Substitutions in a minibinder against bacterial ATP synthase subunit beta

Target sequence: MGIYPAVDPLDSTSRQLDPNVVGLDHYETARAVQGMLQRYKELRDIIAILGMDELAPEDKLTVARARKIQRFLSQPFHVAEVFTGSAGKYVPLSETIRGFKMIVAGECDHLPEQAFYMVGTIDEAFEKAKKI

Starting binder, 94 residues: SLEEEVSELYEEAQELIEEEDFEEAIEVLEELAEVEAELNREKGKLPLGQLFKMLIIFKNELGDQDDIFKEFAEKLADSGIEYVKEVAEIFLNQ

Computed backbone of the complex, before any changes:
Amino acid sequence: MGIYPAVDPLDSTSRQLDPNVVGLDHYETARAVQGMLQRYKELRDIIAILGMDELAPEDKLTVARARKIQRFLSQPFHVAEVFTGSAGKYVPLSETIRGFKMIVAGECDHLPEQAFYMVGTIDEAFEKAKKI
Amino acid sequence: SLEEEVSELYEEAQELIEEEDFEEAIEVLEELAEVEAELNREKGKLPLGQLFKMLIIFKNELGDQDDIFKEFAEKLADSGIEYVKEVAEIFLNQ
Repeated sequence: MGIYPAVDPLDSTSRQLDPNVVGLDHYETARAVQGMLQRYKELRDIIAILGMDELAPEDKLTVARARKIQRFLSQPFHVAEVFTGSAGKYVPLSETIRGFKMIVAGECDHLPEQAFYMVGTIDEAFEKAKKI
Repeated sequence: SLEEEVSELYEEAQELIEEEDFEEAIEVLEELAEVEAELNREKGKLPLGQLFKMLIIFKNELGDQDDIFKEFAEKLADSGIEYVKEVAEIFLNQ
């Protein structure tokens, strides 16, 4: 994992929503998602040797959240089917970022991972979970 | 149609990434960015979320090849297409 030490001059504790703060929020979200996927790669090696039950609780949460991220990312590159079956269903960047932020923060920990497959917004995942 | 063209370019880029043909993947993604910008002008919607997801996947598949990813993101940011620049800059450490 390419670890970039947290020497970030833009400290991310801002409570204001100006365009520069929103851009920083997107940046931090992308990094959190990438870090979680990288941590999951590392944990897969441990799981292969010791099994899932041997993970510390924090690592179990990371695995669960990373698997949801993978489902949320796994929009098929058969974009024609997405456009044909869901014509005009383009997701604003802010909604995609909000979805990842919720997963990383643990706000979706109670949802089954299947809820995140083939959805556009995180709200769709919450609705889909009600029907599983 | 532009929507069909987007679909074909996304699929082509994914195949090239899977084959680790990253230089060609970059060229296809640049073309894709142009077509998506045109689609936005027609329909008033941008597939920014999809582009963001693609960049996450691409970065993850590249693993330790940070130089290739950074070069790609910089080319997208310099494309002259504002929405592509916005998404690409999320991934640049600046």

The site combined a largely hydrophobic helical surface of the target (Ala30, Val33, Leu37, Leu73, Leu93, Phe100) with loops around its Phe77 and Tyr90. The binder's third helix supplied much of the starting interface. All structures and outcomes here were computed, not measured.

Trial 1. Binder Pro47 was changed to Asp, Gly49 to His and Asn60 to Ile. Pro47 had rested on target Tyr90, Gly49 had made a backbone hydrogen bond with target Val91, and Asn60 had touched target Leu37 and hydrogen-bonded to Lys41. The result was a predicted loss, with no reliable pose. Histidine may have crowded the backbone pairing, but no substitution could be singled out.

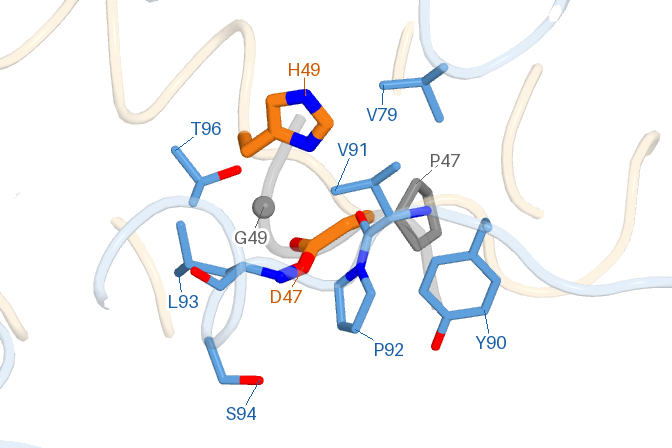
Gly49 to His and Pro47 to Asp near target Tyr90, Val91 and Pro92, with old side chains gray, new ones orange and target residues blue. The close-ups each come from a single predicted structure, whose polar contacts are dashed; the text follows the consensus of the predictions, so the two can differ.

Trial 2. Binder Gln50, which grazed target Lys89, Tyr90 and Val91, became Glu. Computed binding fell sharply, and the binder could not be placed with confidence. A charge may have been costly to bury here, despite the nearby lysine.

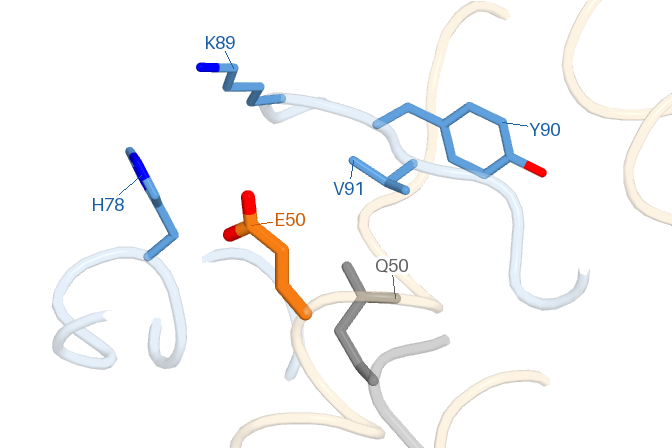
Gln50 to Glu beside target Lys89, Tyr90 and Val91.

Trial 3. Leu46 to Val shortened a binder loop residue that had only brushed target Tyr90 and Val91. This variant was predicted to bind more tightly and became the best design so far. Val46 lay against target Pro92, suggesting that a compact side chain fitted this loop better. Contacts elsewhere also rearranged, with binder Glu3 replacing Tyr10 against target Phe77.

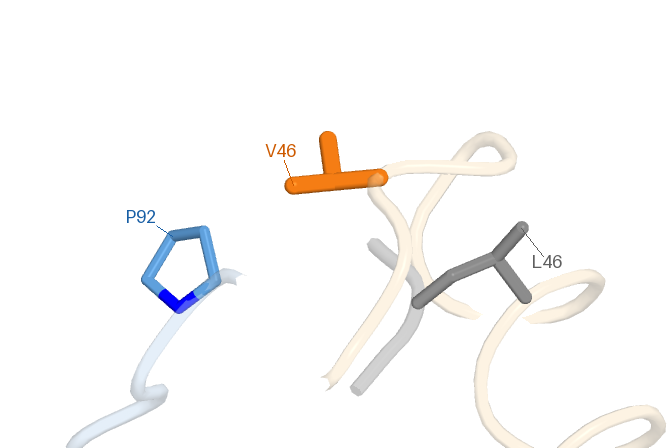
Leu46 to Val near target Pro92, with the old binder overlaid on the new pose.

Trial 4. Binder Glu11 went to Gln, Leu48 to Phe and Ile57 to Glu. Glu11 had skimmed target Pro76, Leu48 had skimmed target Tyr90 and Val91, and Ile57 had packed against target Leu73. Together they were predicted to be strongly deleterious, leaving no trustworthy pose. Placing a carboxylate against leucine was one plausible cause, though it was not tested alone.

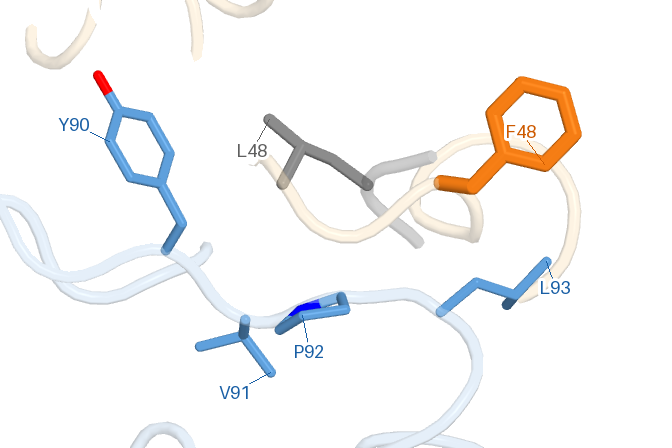
Leu48 to Phe near target Tyr90, Val91 and Leu93, with the variant overlaid on the earlier pose.

Trial 5. Binder Lys59, then in marginal contact with target Gln34, was replaced by Asn. The substitution was expected to reduce affinity greatly, and the complex was too uncertain to interpret. So light a contact did not explain the drop.

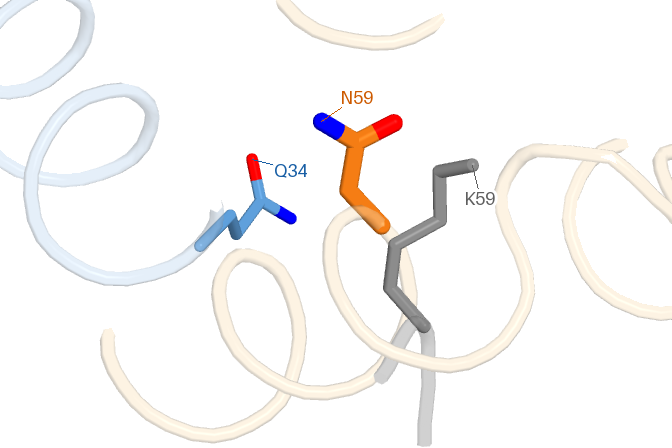
Lys59 to Asn beside target Gln34, with the variant overlaid on the earlier pose.

Trial 6. Ile56 to Ala trimmed a binder side chain seated among target Val33, Leu73 and Phe100. A large predicted loss followed, without a dependable pose. Alanine was probably too small to fill this hydrophobic hollow.

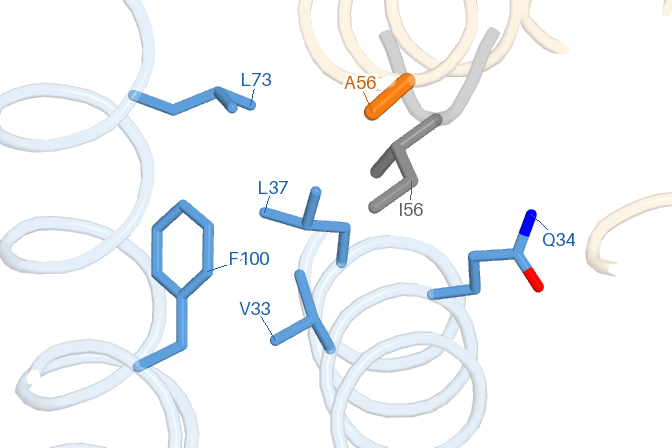
Ile56 to Ala among target Val33, Leu73 and Phe100.

Trial 7. Binder Lys59 became Asn, Asn60 became Phe and Tyr83 became Asp. Lys59 had grazed target Gln34, Asn60 had touched target Leu37 and hydrogen-bonded to Lys41, and Tyr83 had no steady partner. Computed binding went up, and all three substitutions were carried forward. In a shifted pose, Phe60 spread over target Leu37, Gln38 and Lys41, Asn59 hydrogen-bonded to target Gln34, and Asp83 stayed clear. Binder Gly49 and Lys53 also regained hydrogen bonds to the target backbone. The ring plausibly helped by covering nonpolar surface, but the gain belonged to the combination. Asn59, unfavorable alone in trial 5, apparently depended on its context.

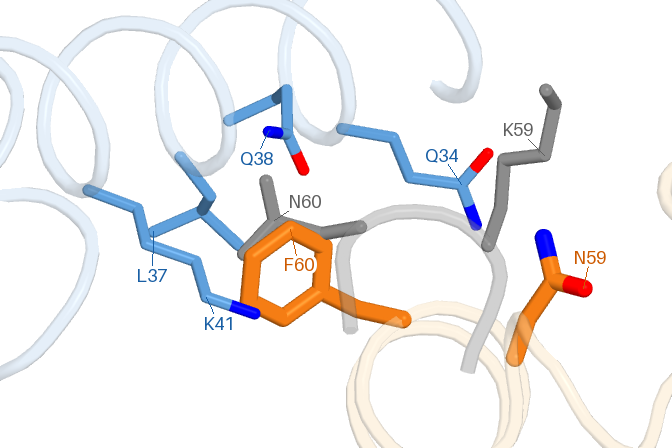
Asn60 to Phe and Lys59 to Asn against target Gln34, Leu37, Gln38 and Lys41.

Trial 8. Asp64 to Glu lengthened a binder loop residue with no steady target contact. The variant was predicted to bind more weakly. Glu64 did not engage the target either, and binder Gln14 gained a hydrogen bond to the backbone of target Phe77. Neither observation accounted for the loss.

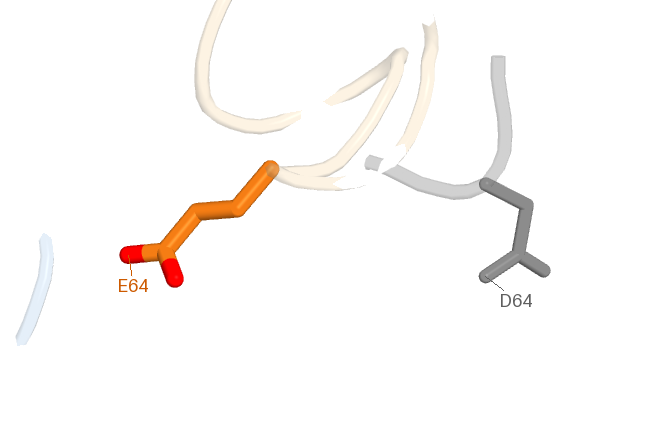
Asp64 to Glu, with the old binder overlaid on the new pose and no target residue close enough to draw.

Trial 9. Binder Pro47, which sat against target Tyr90, was exchanged for Phe. Predicted affinity dropped steeply, and no convincing pose emerged. Proline restricts the backbone and may have held the turn into the third helix in shape, which would also fit the result with Asp in trial 1.

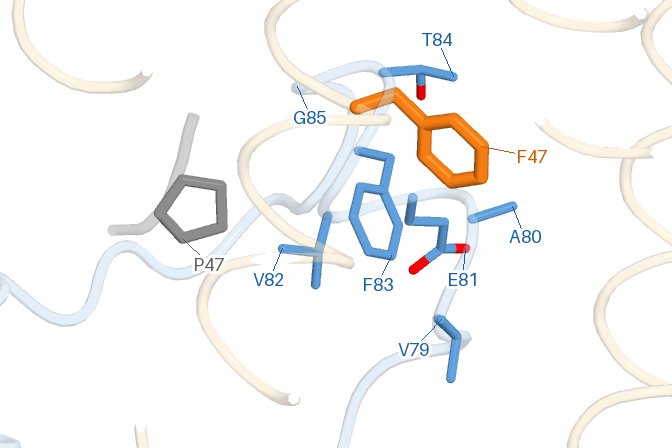
Pro47 to Phe near target Val82 and Phe83, with the variant overlaid on the earlier pose.

Trial 10. Met54 to Gln altered a position on the binder's third helix that had no lasting target contact. It was predicted to be beneficial and joined the best design so far. Gln54 just reached target Gln75, while binder Leu39 gained packing against target Phe83. An amide may have suited this polar edge better, although the direct contact was slight.

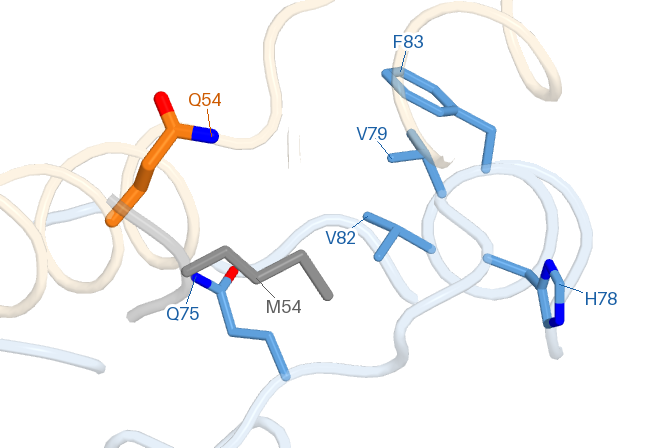
Met54 to Gln near target Gln75, Val79 and Phe83.

Trial 11. Binder Phe60, lying across target Leu37, Gln38 and Lys41, was changed to Leu. Computed binding went down substantially. Leu60 retained only Leu37, and new contacts elsewhere, including binder Val6 and Tyr10 on target Phe77, did not compensate. The broad ring therefore seemed to matter, probably because it also covered the aliphatic stems of the target's glutamine and lysine.

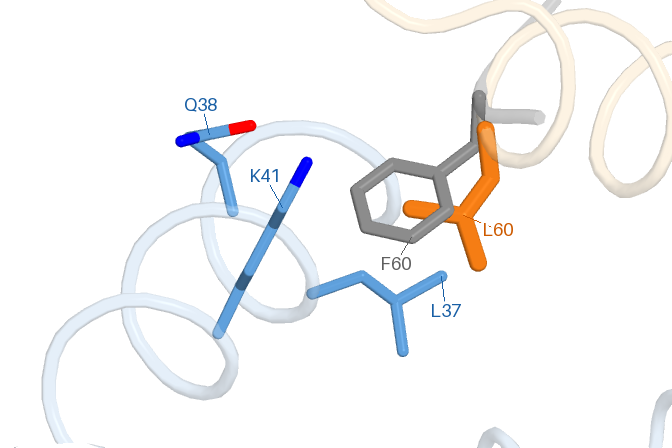
Phe60 to Leu against target Leu37, Gln38 and Lys41.

Trial 12. Binder Lys53 was replaced by His. The lysine had packed against target Phe72, Leu73, Thr96 and Phe100 and hydrogen-bonded to the backbones of Phe72 and Val119. The variant was predicted to bind far more weakly, and its placement was uncertain. A shorter, stiffer histidine probably could not both cross that surface and reach the backbone carbonyls.

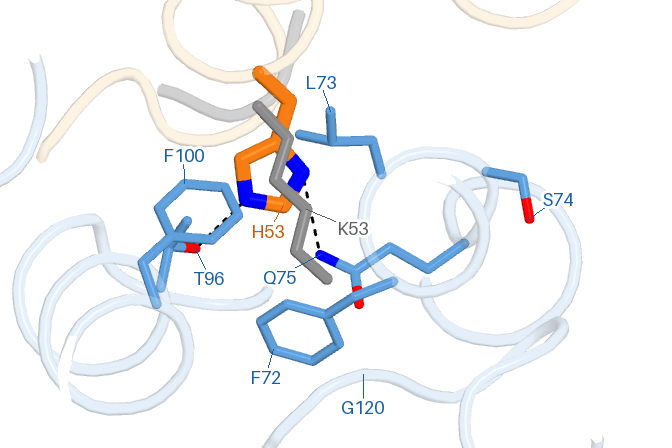
Lys53 to His among target Phe72, Leu73, Thr96 and Phe100.

Trial 13. Binder Glu3 went to Ile, Val6 to Trp and Gln50 to Met. Glu3 had brushed target Val79 and Ala80, Val6 had brushed Val79, and Gln50 had packed on target Val82 and Val91. The set was expected to reduce affinity. All three new side chains met target Phe83, with Ile3 also on Ala80, Trp6 on Val79 and Met50 on Gln75 and Val82. However, position 50 left target Val91, and binder Leu48 left target Leu93. Added hydrophobic bulk may have displaced better packing, though no single substitution could be blamed.

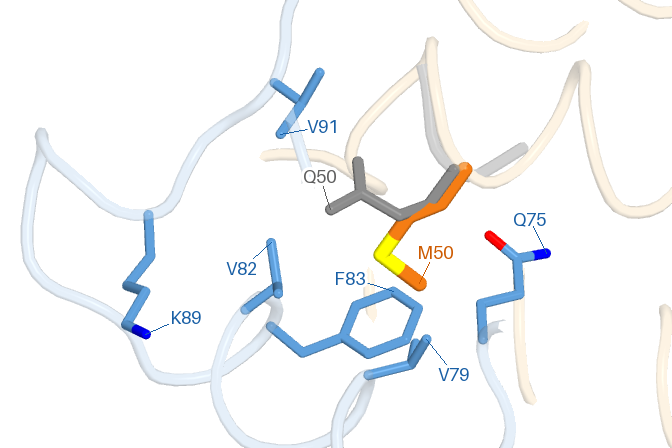
Gln50 to Met near target Gln75, Val82, Phe83 and Val91.

Trial 14. Binder Glu11, resting on target Phe77, became Met. This was predicted to be neutral and was not kept. Met11 found no steady partner, while binder Gln50 picked up target Gln75. Either the original contact contributed little or the new one offset its loss.

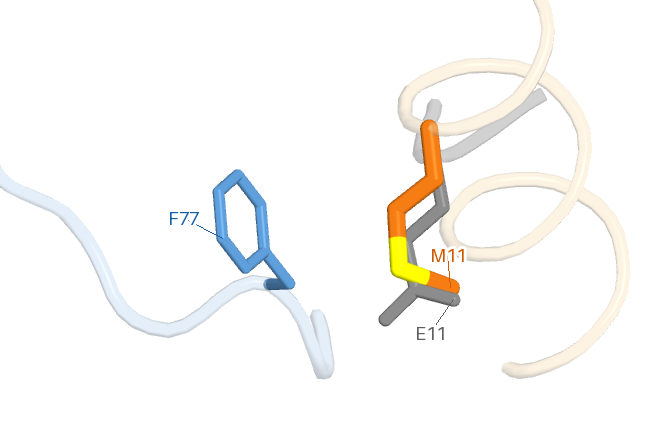
Glu11 to Met beside target Phe77.

Trial 15. Glu86 to Gly removed a side chain from the binder's fifth helix that had made no steady target contact. The predicted loss was large. Gly86 made none either, but binder Leu39 left target Phe83 and binder Ile56 traded target Ala30 for Phe100, among other changes. Glycine may have loosened the helix, as the contacts offered no direct explanation.

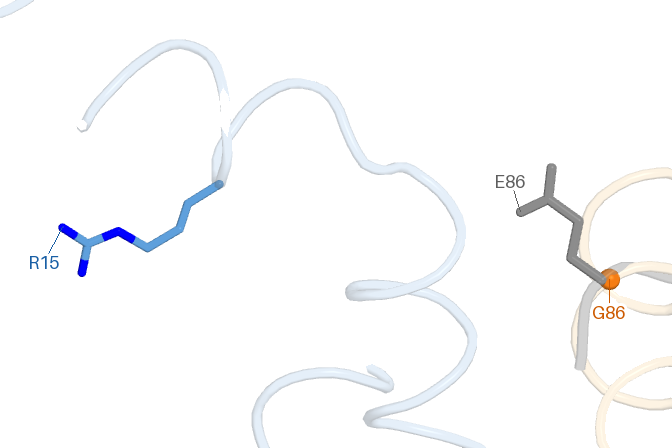
Glu86 to Gly, with target Arg15 drawn.

Trial 16. Binder Glu3, at the fringe of target Val79 and Ala80, was shortened to Asp. This was predicted to be highly deleterious. Asp3 only grazed target His78, and the pose shifted, bringing binder Phe52 onto target Thr96 but taking binder Leu39 and Pro47 off target Phe83. That lost packing may have mattered more than the local change.

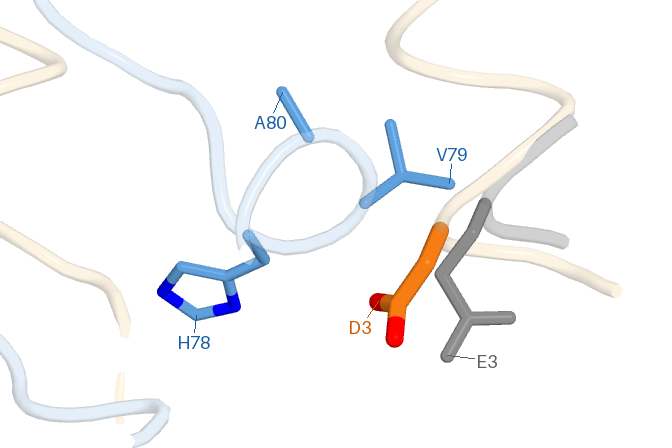
Glu3 to Asp near target His78, Val79 and Ala80.

The best design overall came from trial 10 and carried Leu46 to Val, Met54 to Gln, Lys59 to Asn, Asn60 to Phe and Tyr83 to Asp. It was predicted to bind far more tightly than the start, with a confidently modelled interface.

Final binder: SLEEEVSELYEEAQELIEEEDFEEAIEVLEELAEVEAELNREKGKVPLGQLFKQLIIFNFELGDQDDIFKEFAEKLADSGIEDVKEVAEIFLNQ

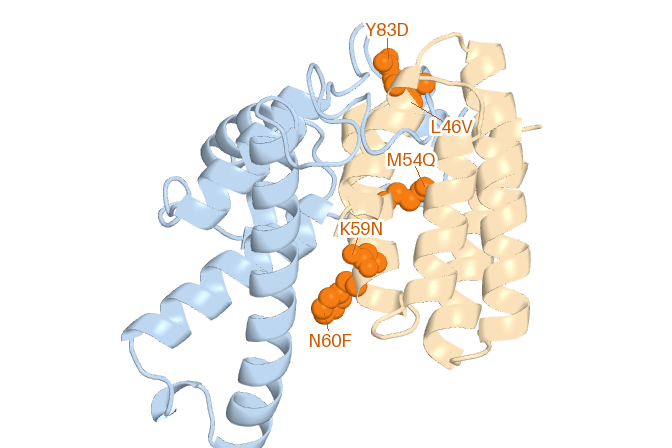
The final complex, with the target pale blue, the binder pale orange and side chains that differ from the start as orange spheres.

The predictions favored an interface carried by the binder's third helix. It needed a substantial hydrophobic side chain at 56 against target Val33 and Leu73, a long lysine at 53 reaching the target backbone, and an aromatic ring at 60 across target Leu37, Gln38 and Lys41. Binder Phe52, never varied, covered target Ala30, Leu93, Ile97 and Phe100, while Ile57 added packing on target Leu73.

Against the target's loops, the models favored a compact Val46, a rigid Pro47 and neutral amides at 50 and 54 in the binder, whose Gly49 paired with the backbone of target Val91. They disfavored shrinking binder positions 56 or 60, replacing Lys53 with His, placing an acid at 50, shortening Glu3 and putting glycine at 86. Extra hydrophobic bulk around target Phe83 brought no predicted gain in the combination tried.